The target is a pyrin domain-containing protein from the common carp, Cyprinus carpio. Its site spans two helices rich in charged residues, the turn between them and part of the C-terminal stretch. The binder is a nanobody (VHH), numbered sequentially along its chain. All structures and effects on binding here are predictions, not measurements, and may be mistaken.

Target sequence: MAYVSEQHLAALDDLDTDKLKRFKWRLKNHYCLSSAALEKADAPDTVDLMMKRFGPEEAVKISVEILRKMNQNHVAEQLEDKHKQTGNRLMLKLSL

Starting nanobody: EVQLVESGGGLVQAGGSLRLSCVASGITLSDHYNAWYRQPPGNERDWVATIYDEGTEYADSVKGRFTVSRDNAKNTLYLQMNSLEPEDTATYYCWDSPKRIWGQGTLVTVSS

Folding the sequences together gives this model.
């Protein structure tokens, strides 16, 4: 959980203030995350709100989808790749 | 056709326990992660628990009280709910990631 949230936060931290506002607009309007807390949310707050609503896996998938719709394809790809690596790390840890 | 059917809900007193089931057809649950969500009356649907092949994760509000599990032979997802509180009153939904589909839900009412 901590590793997923840190990777997720890193992706949103790459967005400037305007892009974060646009990201949150899509959360509200396309994914129904309608909260007064979201209007004031910075990147860490946004990750926390998404985690509570969607859970760890869907929160990342939704962020990748939004980032791609915003043409932030490099950020989206990095998040998706790091998320897969975190899954692999958990698998390796349990295998040992 | 993909279908998720939740069952096991009901009325229970605070402090009690309940076990929910979700039977899947048209998909194999063990091919993906699976999750439970809940929607309290008049509120939005929020995440409860997720199960992977190699582990589980829980929302803070249920950690230590709820346990998600899966029986792959029966293609069934379970949620064991212990130490129930009135705040756990909600319709509980099973969720499948690749298809992003919900079941019809099963109502849990926890009386004080």

At the start, nanobody framework residues Y37 and E44 to W47 hold target K52 to P56. Binder Y33 and Y52 meet target E57, while CDR3 faces target E58, K61 and E65. Each design is built from and compared with the parent, the best design so far.

Combining E57→Y in CDR2 with W95→E and R100→E in CDR3 is predicted to impair binding severely. In the parent, binder E57 touches target M1 and P56, W95 rests on target E58, and R100 forms salt bridges with E58 and E65. The design has no reliable pose, plausibly because this acidic patch repels the new glutamates.

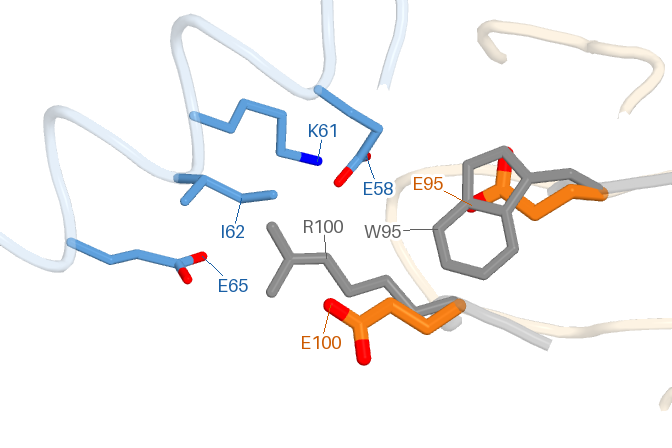
R100→E and W95→E overlaid on the parent's pose, with old side chains gray, new ones orange and target E58, K61, I62 and E65 blue. In every panel, a dashed line is a polar contact in that particular model; the text counts only contacts that most of the models share.

With S30→G in CDR1, predicted affinity is lower. Neither residue keeps a steady contact with the target, although binder E54 loses its packing against target L94. The contacts offer no direct explanation.

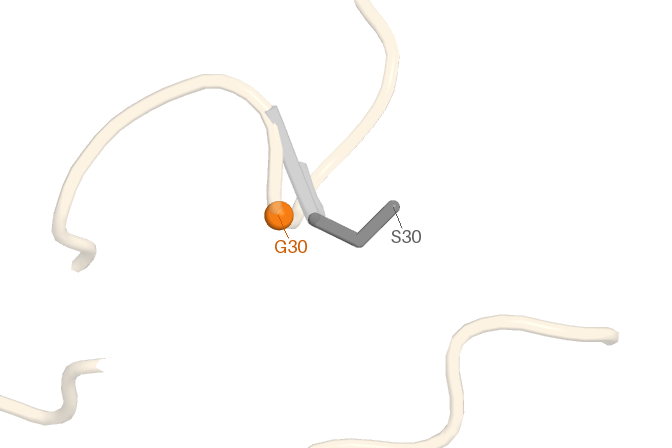
S30→G with the parent overlaid on the new pose and no target residue near enough to draw.

Predicted affinity decreases sharply with Y33→R in CDR1 plus E54→G and E57→I in CDR2. R33 trades the tyrosine's hydrogen bond to target E58 for a salt bridge with target E57, but lies near the like charge of K61. G54 gives up packing on target M91 and L94, I57 keeps target P56 but not M1, and binder Y52 lets go of target E57. These losses probably outweigh the new salt bridge.

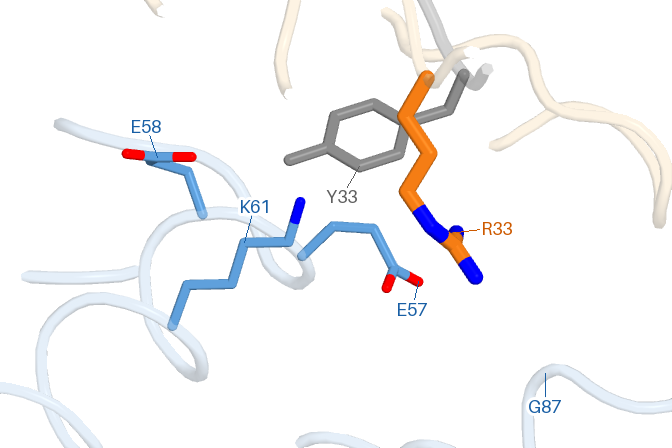
Y33→R beside target E57, E58, K61 and G87.

Y52→I, alone in CDR2, is computed to be unfavorable. The tyrosine lies against target E57 and hydrogen-bonds to it, whereas isoleucine, shorter and without a hydroxyl, seems unable to do either. The bond from binder Y33 to target E58 also goes, as does the packing of binder E54 on target L94.

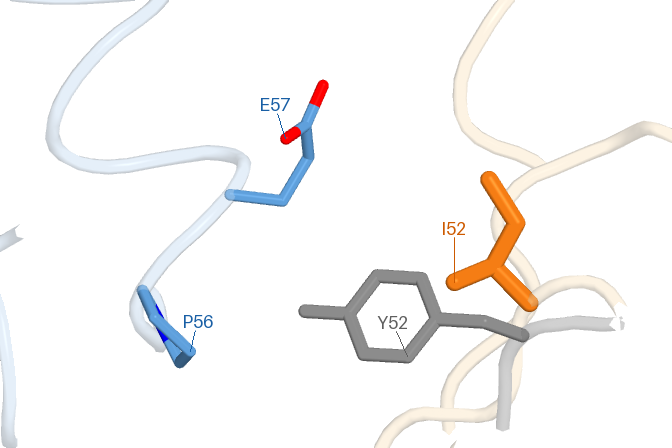
Y52→I beside target P56 and E57.

A design with D53→R and E54→G in CDR2 and K99→S in CDR3 has much lower predicted affinity. D53 and K99 have no steady contacts to lose, and their replacements add almost none. G54 only grazes target M91 and L94, where glutamate packs, and binder Y33 and Y52 lose their hydrogen bonds to target E58 and E57. The changes appear to loosen neighboring contacts too.

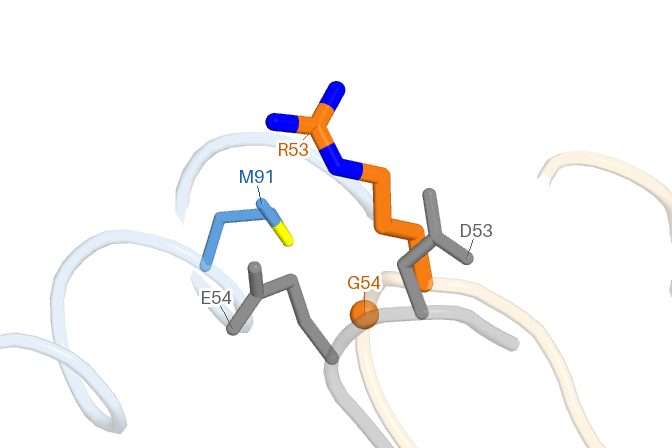
E54→G and D53→R near target M91, with the parent overlaid on the new pose.

Y33→W in CDR1, together with S97→Y and R100→L in CDR3, is computed to be highly unfavorable. The parent's side chains make polar contacts here: Y33 with target E58, S97 with K61, and R100 with E58 and E65. Bulky, more hydrophobic residues may suit this charged helix poorly, but the design cannot be placed with confidence.

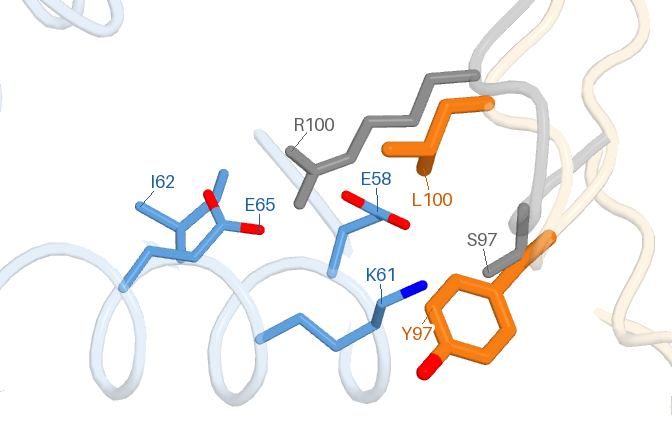
S97→Y and R100→L overlaid on the parent's pose beside target E58, K61, I62 and E65.

Y33→I in CDR1, together with E57→I and Y58→D in CDR2, is predicted to improve binding, and this design becomes the parent. I33 still packs against target E57, without the hydrogen bond to E58. I57 lies against target M1 and L92, nonpolar partners that may suit it better than glutamate, while D58 loses the tyrosine's faint touch on M1. The pose shifts, bringing binder W95 onto target E57 and R100 onto K61, while binder W47 loses its backbone bond to target K52 and E54 leaves L94. No single change can take the credit.

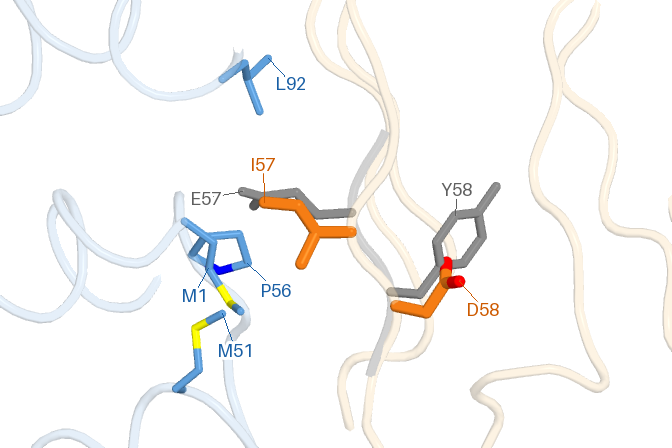
E57→I and Y58→D with target M1, M51, P56 and L92.

R100→Q in CDR3 leaves predicted affinity about the same, so the parent keeps arginine. R100 pairs with target E58 and E65 but also sits near the positive K61. Glutamine instead hydrogen-bonds to K61, and binder S97 loses its own bond to that lysine. Relief of repulsion may offset the lost salt bridges.

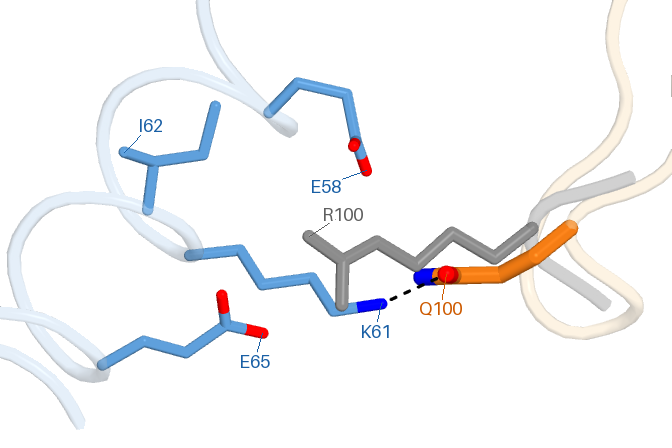
R100→Q beside target E58, K61, I62 and E65.

Predicted affinity decreases with G55→F in CDR2. Glycine only brushes target L96, whereas the ring packs against K93 and L96. However, binder Y52 exchanges its hydrogen bond and packing with target E57 for packing on R89, which suggests that the added surface costs a more useful contact.

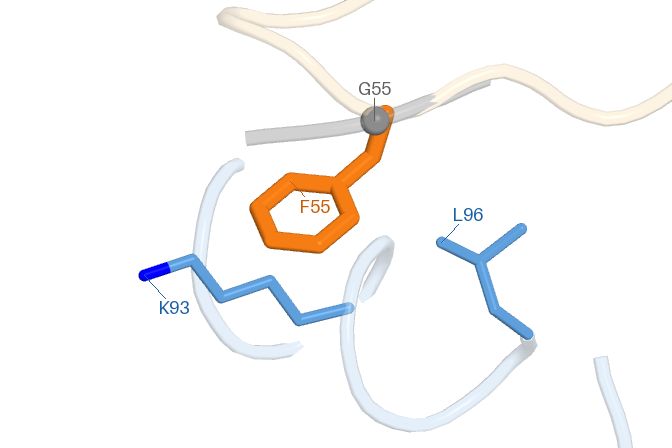
G55→F beside target K93 and L96.

Changing three CDR2 neighbors, Y52→F, D53→F and E54→R, is predicted to impair binding greatly. Phenylalanine lacks the hydroxyl that Y52 offers target E57, and R54 puts a positive charge where glutamate lies against target R89, L92 and K93. Either could matter, as could the new bulk at 53, but no dependable pose emerges to show which.

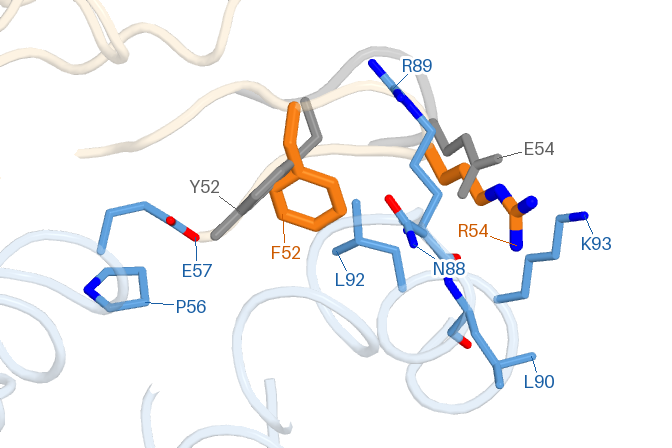
Y52→F and E54→R overlaid on the parent's pose near target E57, R89, L92 and K93.

Predicted affinity is far lower with I33→R in CDR1 and D53→P and E54→G in CDR2. R33 keeps the packing on target E57 and adds a salt bridge, and position 53 stays out of contact. G54 loses target R89, L92 and K93. That loss, or a loop reshaped by proline and glycine, may be responsible.

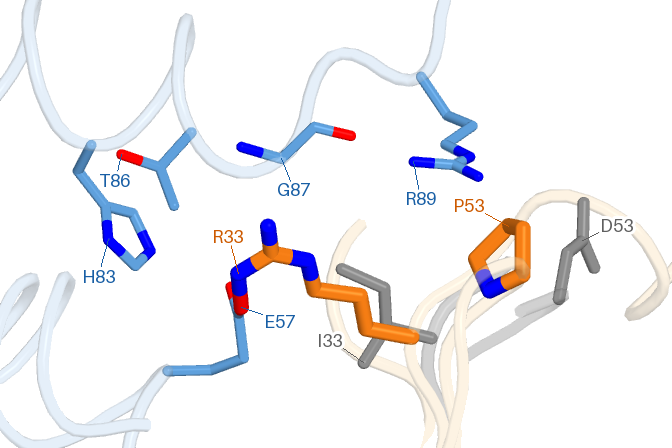
I33→R and D53→P with target E57, H83, T86, G87 and R89.

The single CDR1 change I33→T is computed to be unfavorable. Both residues pack against target E57, and binder W47 even regains its backbone bond to target K52. The contacts do not account for the result, though a less polar side chain may fit better here.

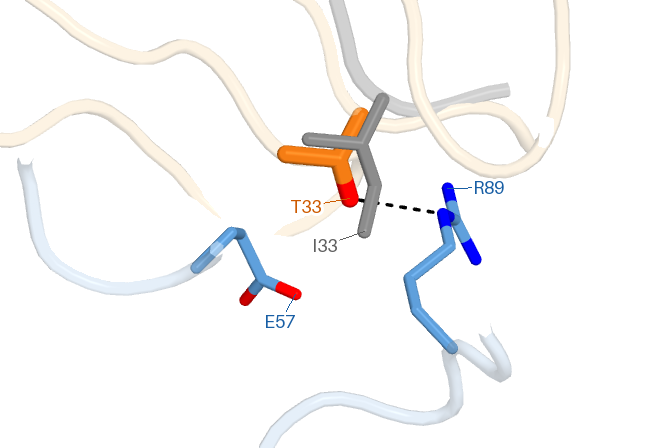
I33→T beside target E57 and R89.

With D53→S in CDR2, predicted affinity increases, and serine is carried forward. Neither side chain holds a steady contact with the target, so the reason is unclear. A small, neutral residue might let the loop settle more easily.

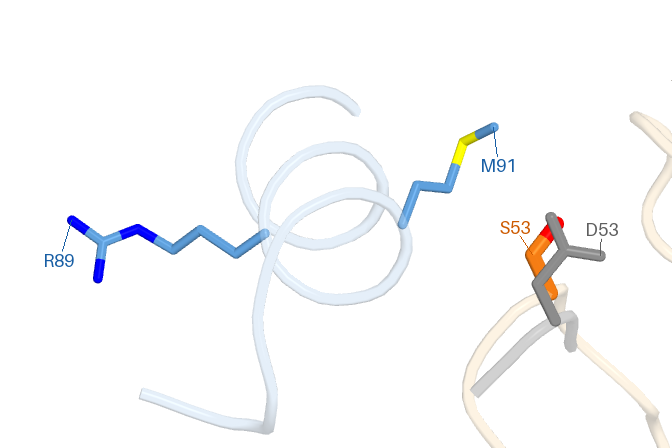
D53→S near target R89 and M91.

E54→G, combined in CDR2 with the reversions I57→E and D58→Y, is predicted to impair binding strongly. The parent's E54 rests on target M91 and L92 and its I57 on M1, while D58 has no steady partner. The design finds no trustworthy pose, perhaps because both packing side chains are replaced at once.

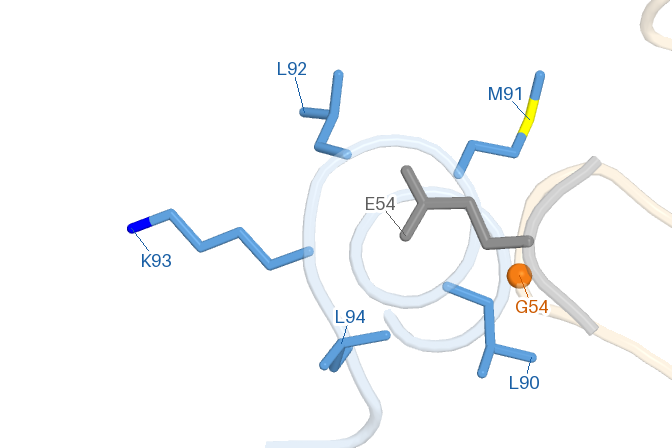
E54→G overlaid on the parent's pose beside target L90 to L94.

Predicted affinity is higher with S30→G and I33→P in CDR1 plus E54→D in CDR2, and all three pass into the new parent. The backbone of G30 now hydrogen-bonds to target N88, and P33 packs on N88 as well as target E57. D54 lies along target R89 to M91 and bonds to the backbone of L90 and M91, a role that suits aspartate, which often caps the exposed amides at the start of a helix. Binder S53 gains backbone bonds with N88 and Y52 reaches target K93, although W95 leaves target E57. Since S30→G alone is unfavorable in the starting design, its effect may depend on its companions, or they may simply outweigh it.

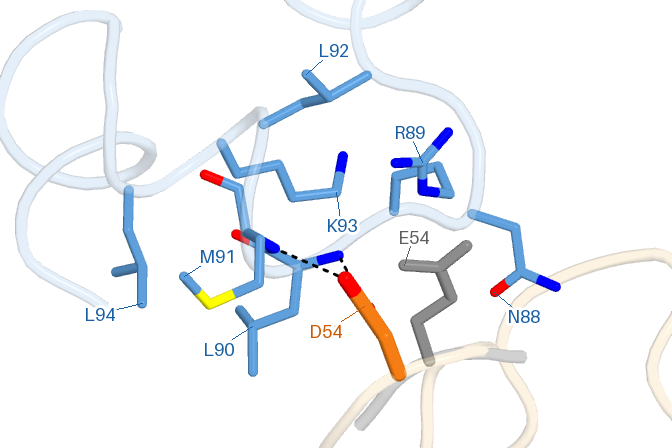
E54→D beside target N88 to L94.

G30→N in CDR1 with T50→W and I51→H in CDR2 is computed to be very unfavorable. In the parent, G30 bonds to target N88, T50 skims target P56 and E57, and I51 just reaches N88. The design's placement is uncertain, but tryptophan may crowd the interface, and histidine may disturb a position that usually points into the nanobody's core.

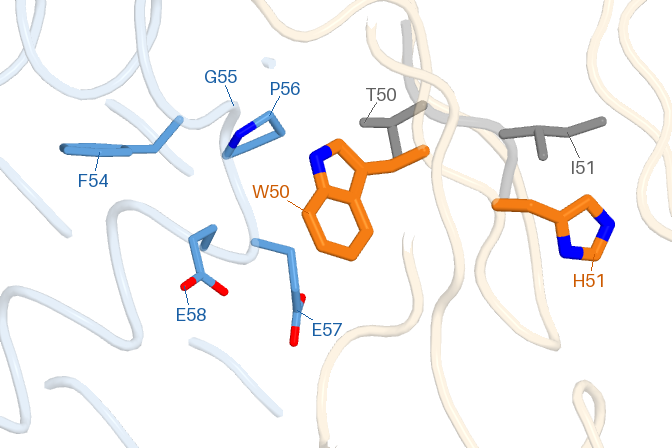
T50→W and I51→H near target F54 to E58.

Y52→I, applied to the present parent, decreases predicted affinity steeply. Here the tyrosine hydrogen-bonds to target E57 and packs among E57, N88, L90 and K93, while isoleucine scarcely reaches E57. Binder G30, P33 and S53 also lose contacts with N88. The penalty is larger than in the starting design, probably because the ring now supports a wider network.

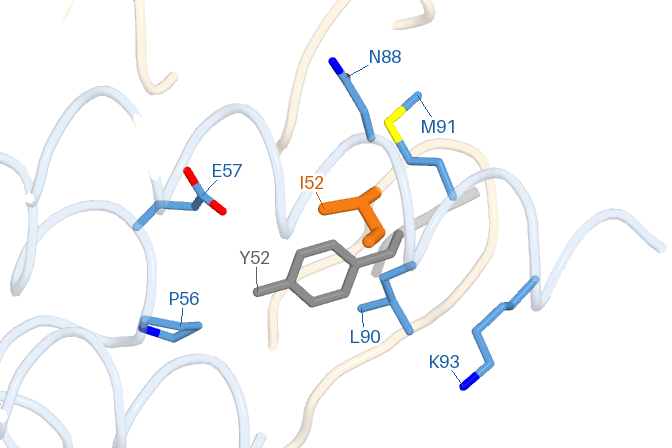
Y52→I with target P56, E57, N88, L90, M91 and K93.

The CDR2 changes Y52→S, S53→E and I57→K give a much lower predicted affinity. S52 keeps none of the tyrosine's contacts, E53 loses the serine's bonds to target N88, and K57 leaves target L90, where isoleucine packs. The nanobody shifts, taking G30 and P33 off N88 and D54 off target R89. Losing the tyrosine could explain much of this.

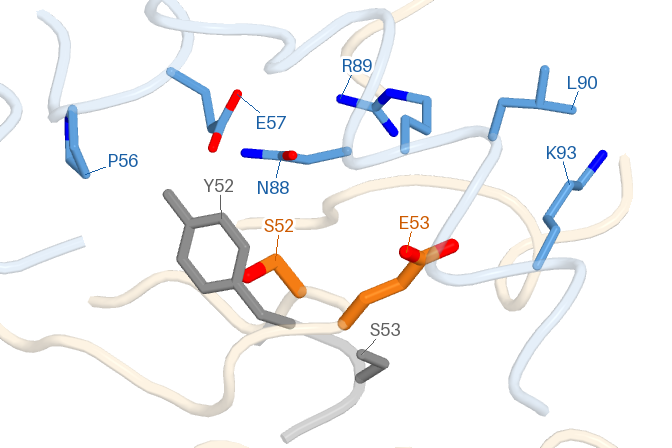
Y52→S and S53→E with target E57, N88, R89, L90 and K93.

Y52→S and S53→L in CDR2, with P98→Y in CDR3, are predicted to impair binding heavily. None of the new residues holds on to the target, whereas Y52 and S53 both engage target N88 and P98 lightly touches K61. The pose moves, and G30, P33 and D54 again lose contacts with target N88 and R89. Extra hydrophobic bulk apparently cannot replace that network.

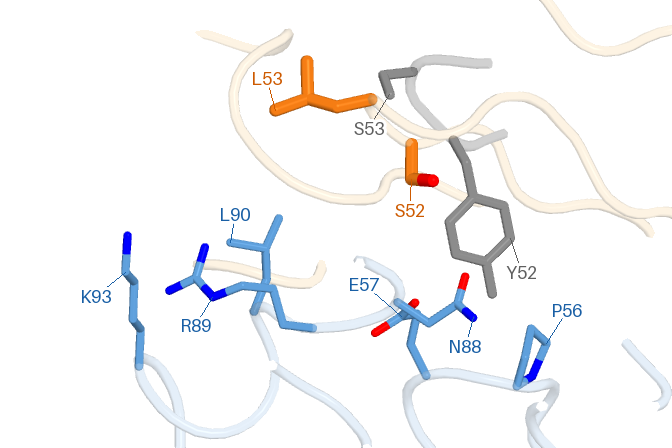
Y52→S and S53→L with target E57, N88, R89, L90 and K93.

The best design overall carries S30→G, Y33→P, D53→S, E54→D, E57→I and Y58→D. Its predicted affinity is far higher than that of the starting nanobody, and its interface is modelled with confidence.

Final nanobody: EVQLVESGGGLVQAGGSLRLSCVASGITLGDHPNAWYRQPPGNERDWVATIYSDGTIDADSVKGRFTVSRDNAKNTLYLQMNSLEPEDTATYYCWDSPKRIWGQGTLVTVSS

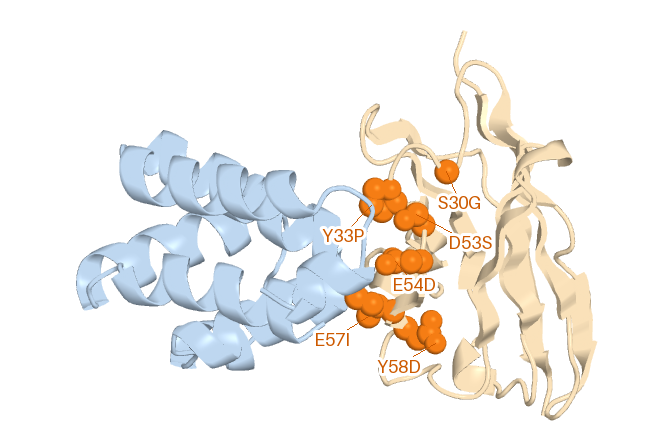
The whole final complex, with the target pale blue, the binder pale orange and side chains that differ from the start as orange spheres.

The predictions favor a binder that holds both the turn between the target's helices and its C-terminal stretch. In the framework, aromatic Y37 and W47 cover the area around target F54, and acidic D46 pairs with target R53, although none of these is varied here. In CDR3, W95, S97 and R100 meet target E58, K61 and E65. Glutamine serves about as well as arginine at 100 in the parent where it is tried, so a long polar side chain may be enough.

The clearest preference is for tyrosine at binder 52, bridging target E57 and the stretch from N88 to K93. Around it, the predictions favor a small serine at 53 to bond with target N88, aspartate at 54 for the backbone of L90 and M91, and a nonpolar isoleucine at 57 against L90. In CDR1 they favor a compact, nonpolar residue at 33, with glycine at 30 only alongside P33 and D54. Of the retained changes, only D53→S is shown to help by itself.

The predictions argue against replacing binder Y52, or placing phenylalanine at 55 or threonine at 33. Glycine at 54, arginine at 33, and acidic or bulky hydrophobic replacements in CDR3 also look best avoided, though each appears only in combination with other changes.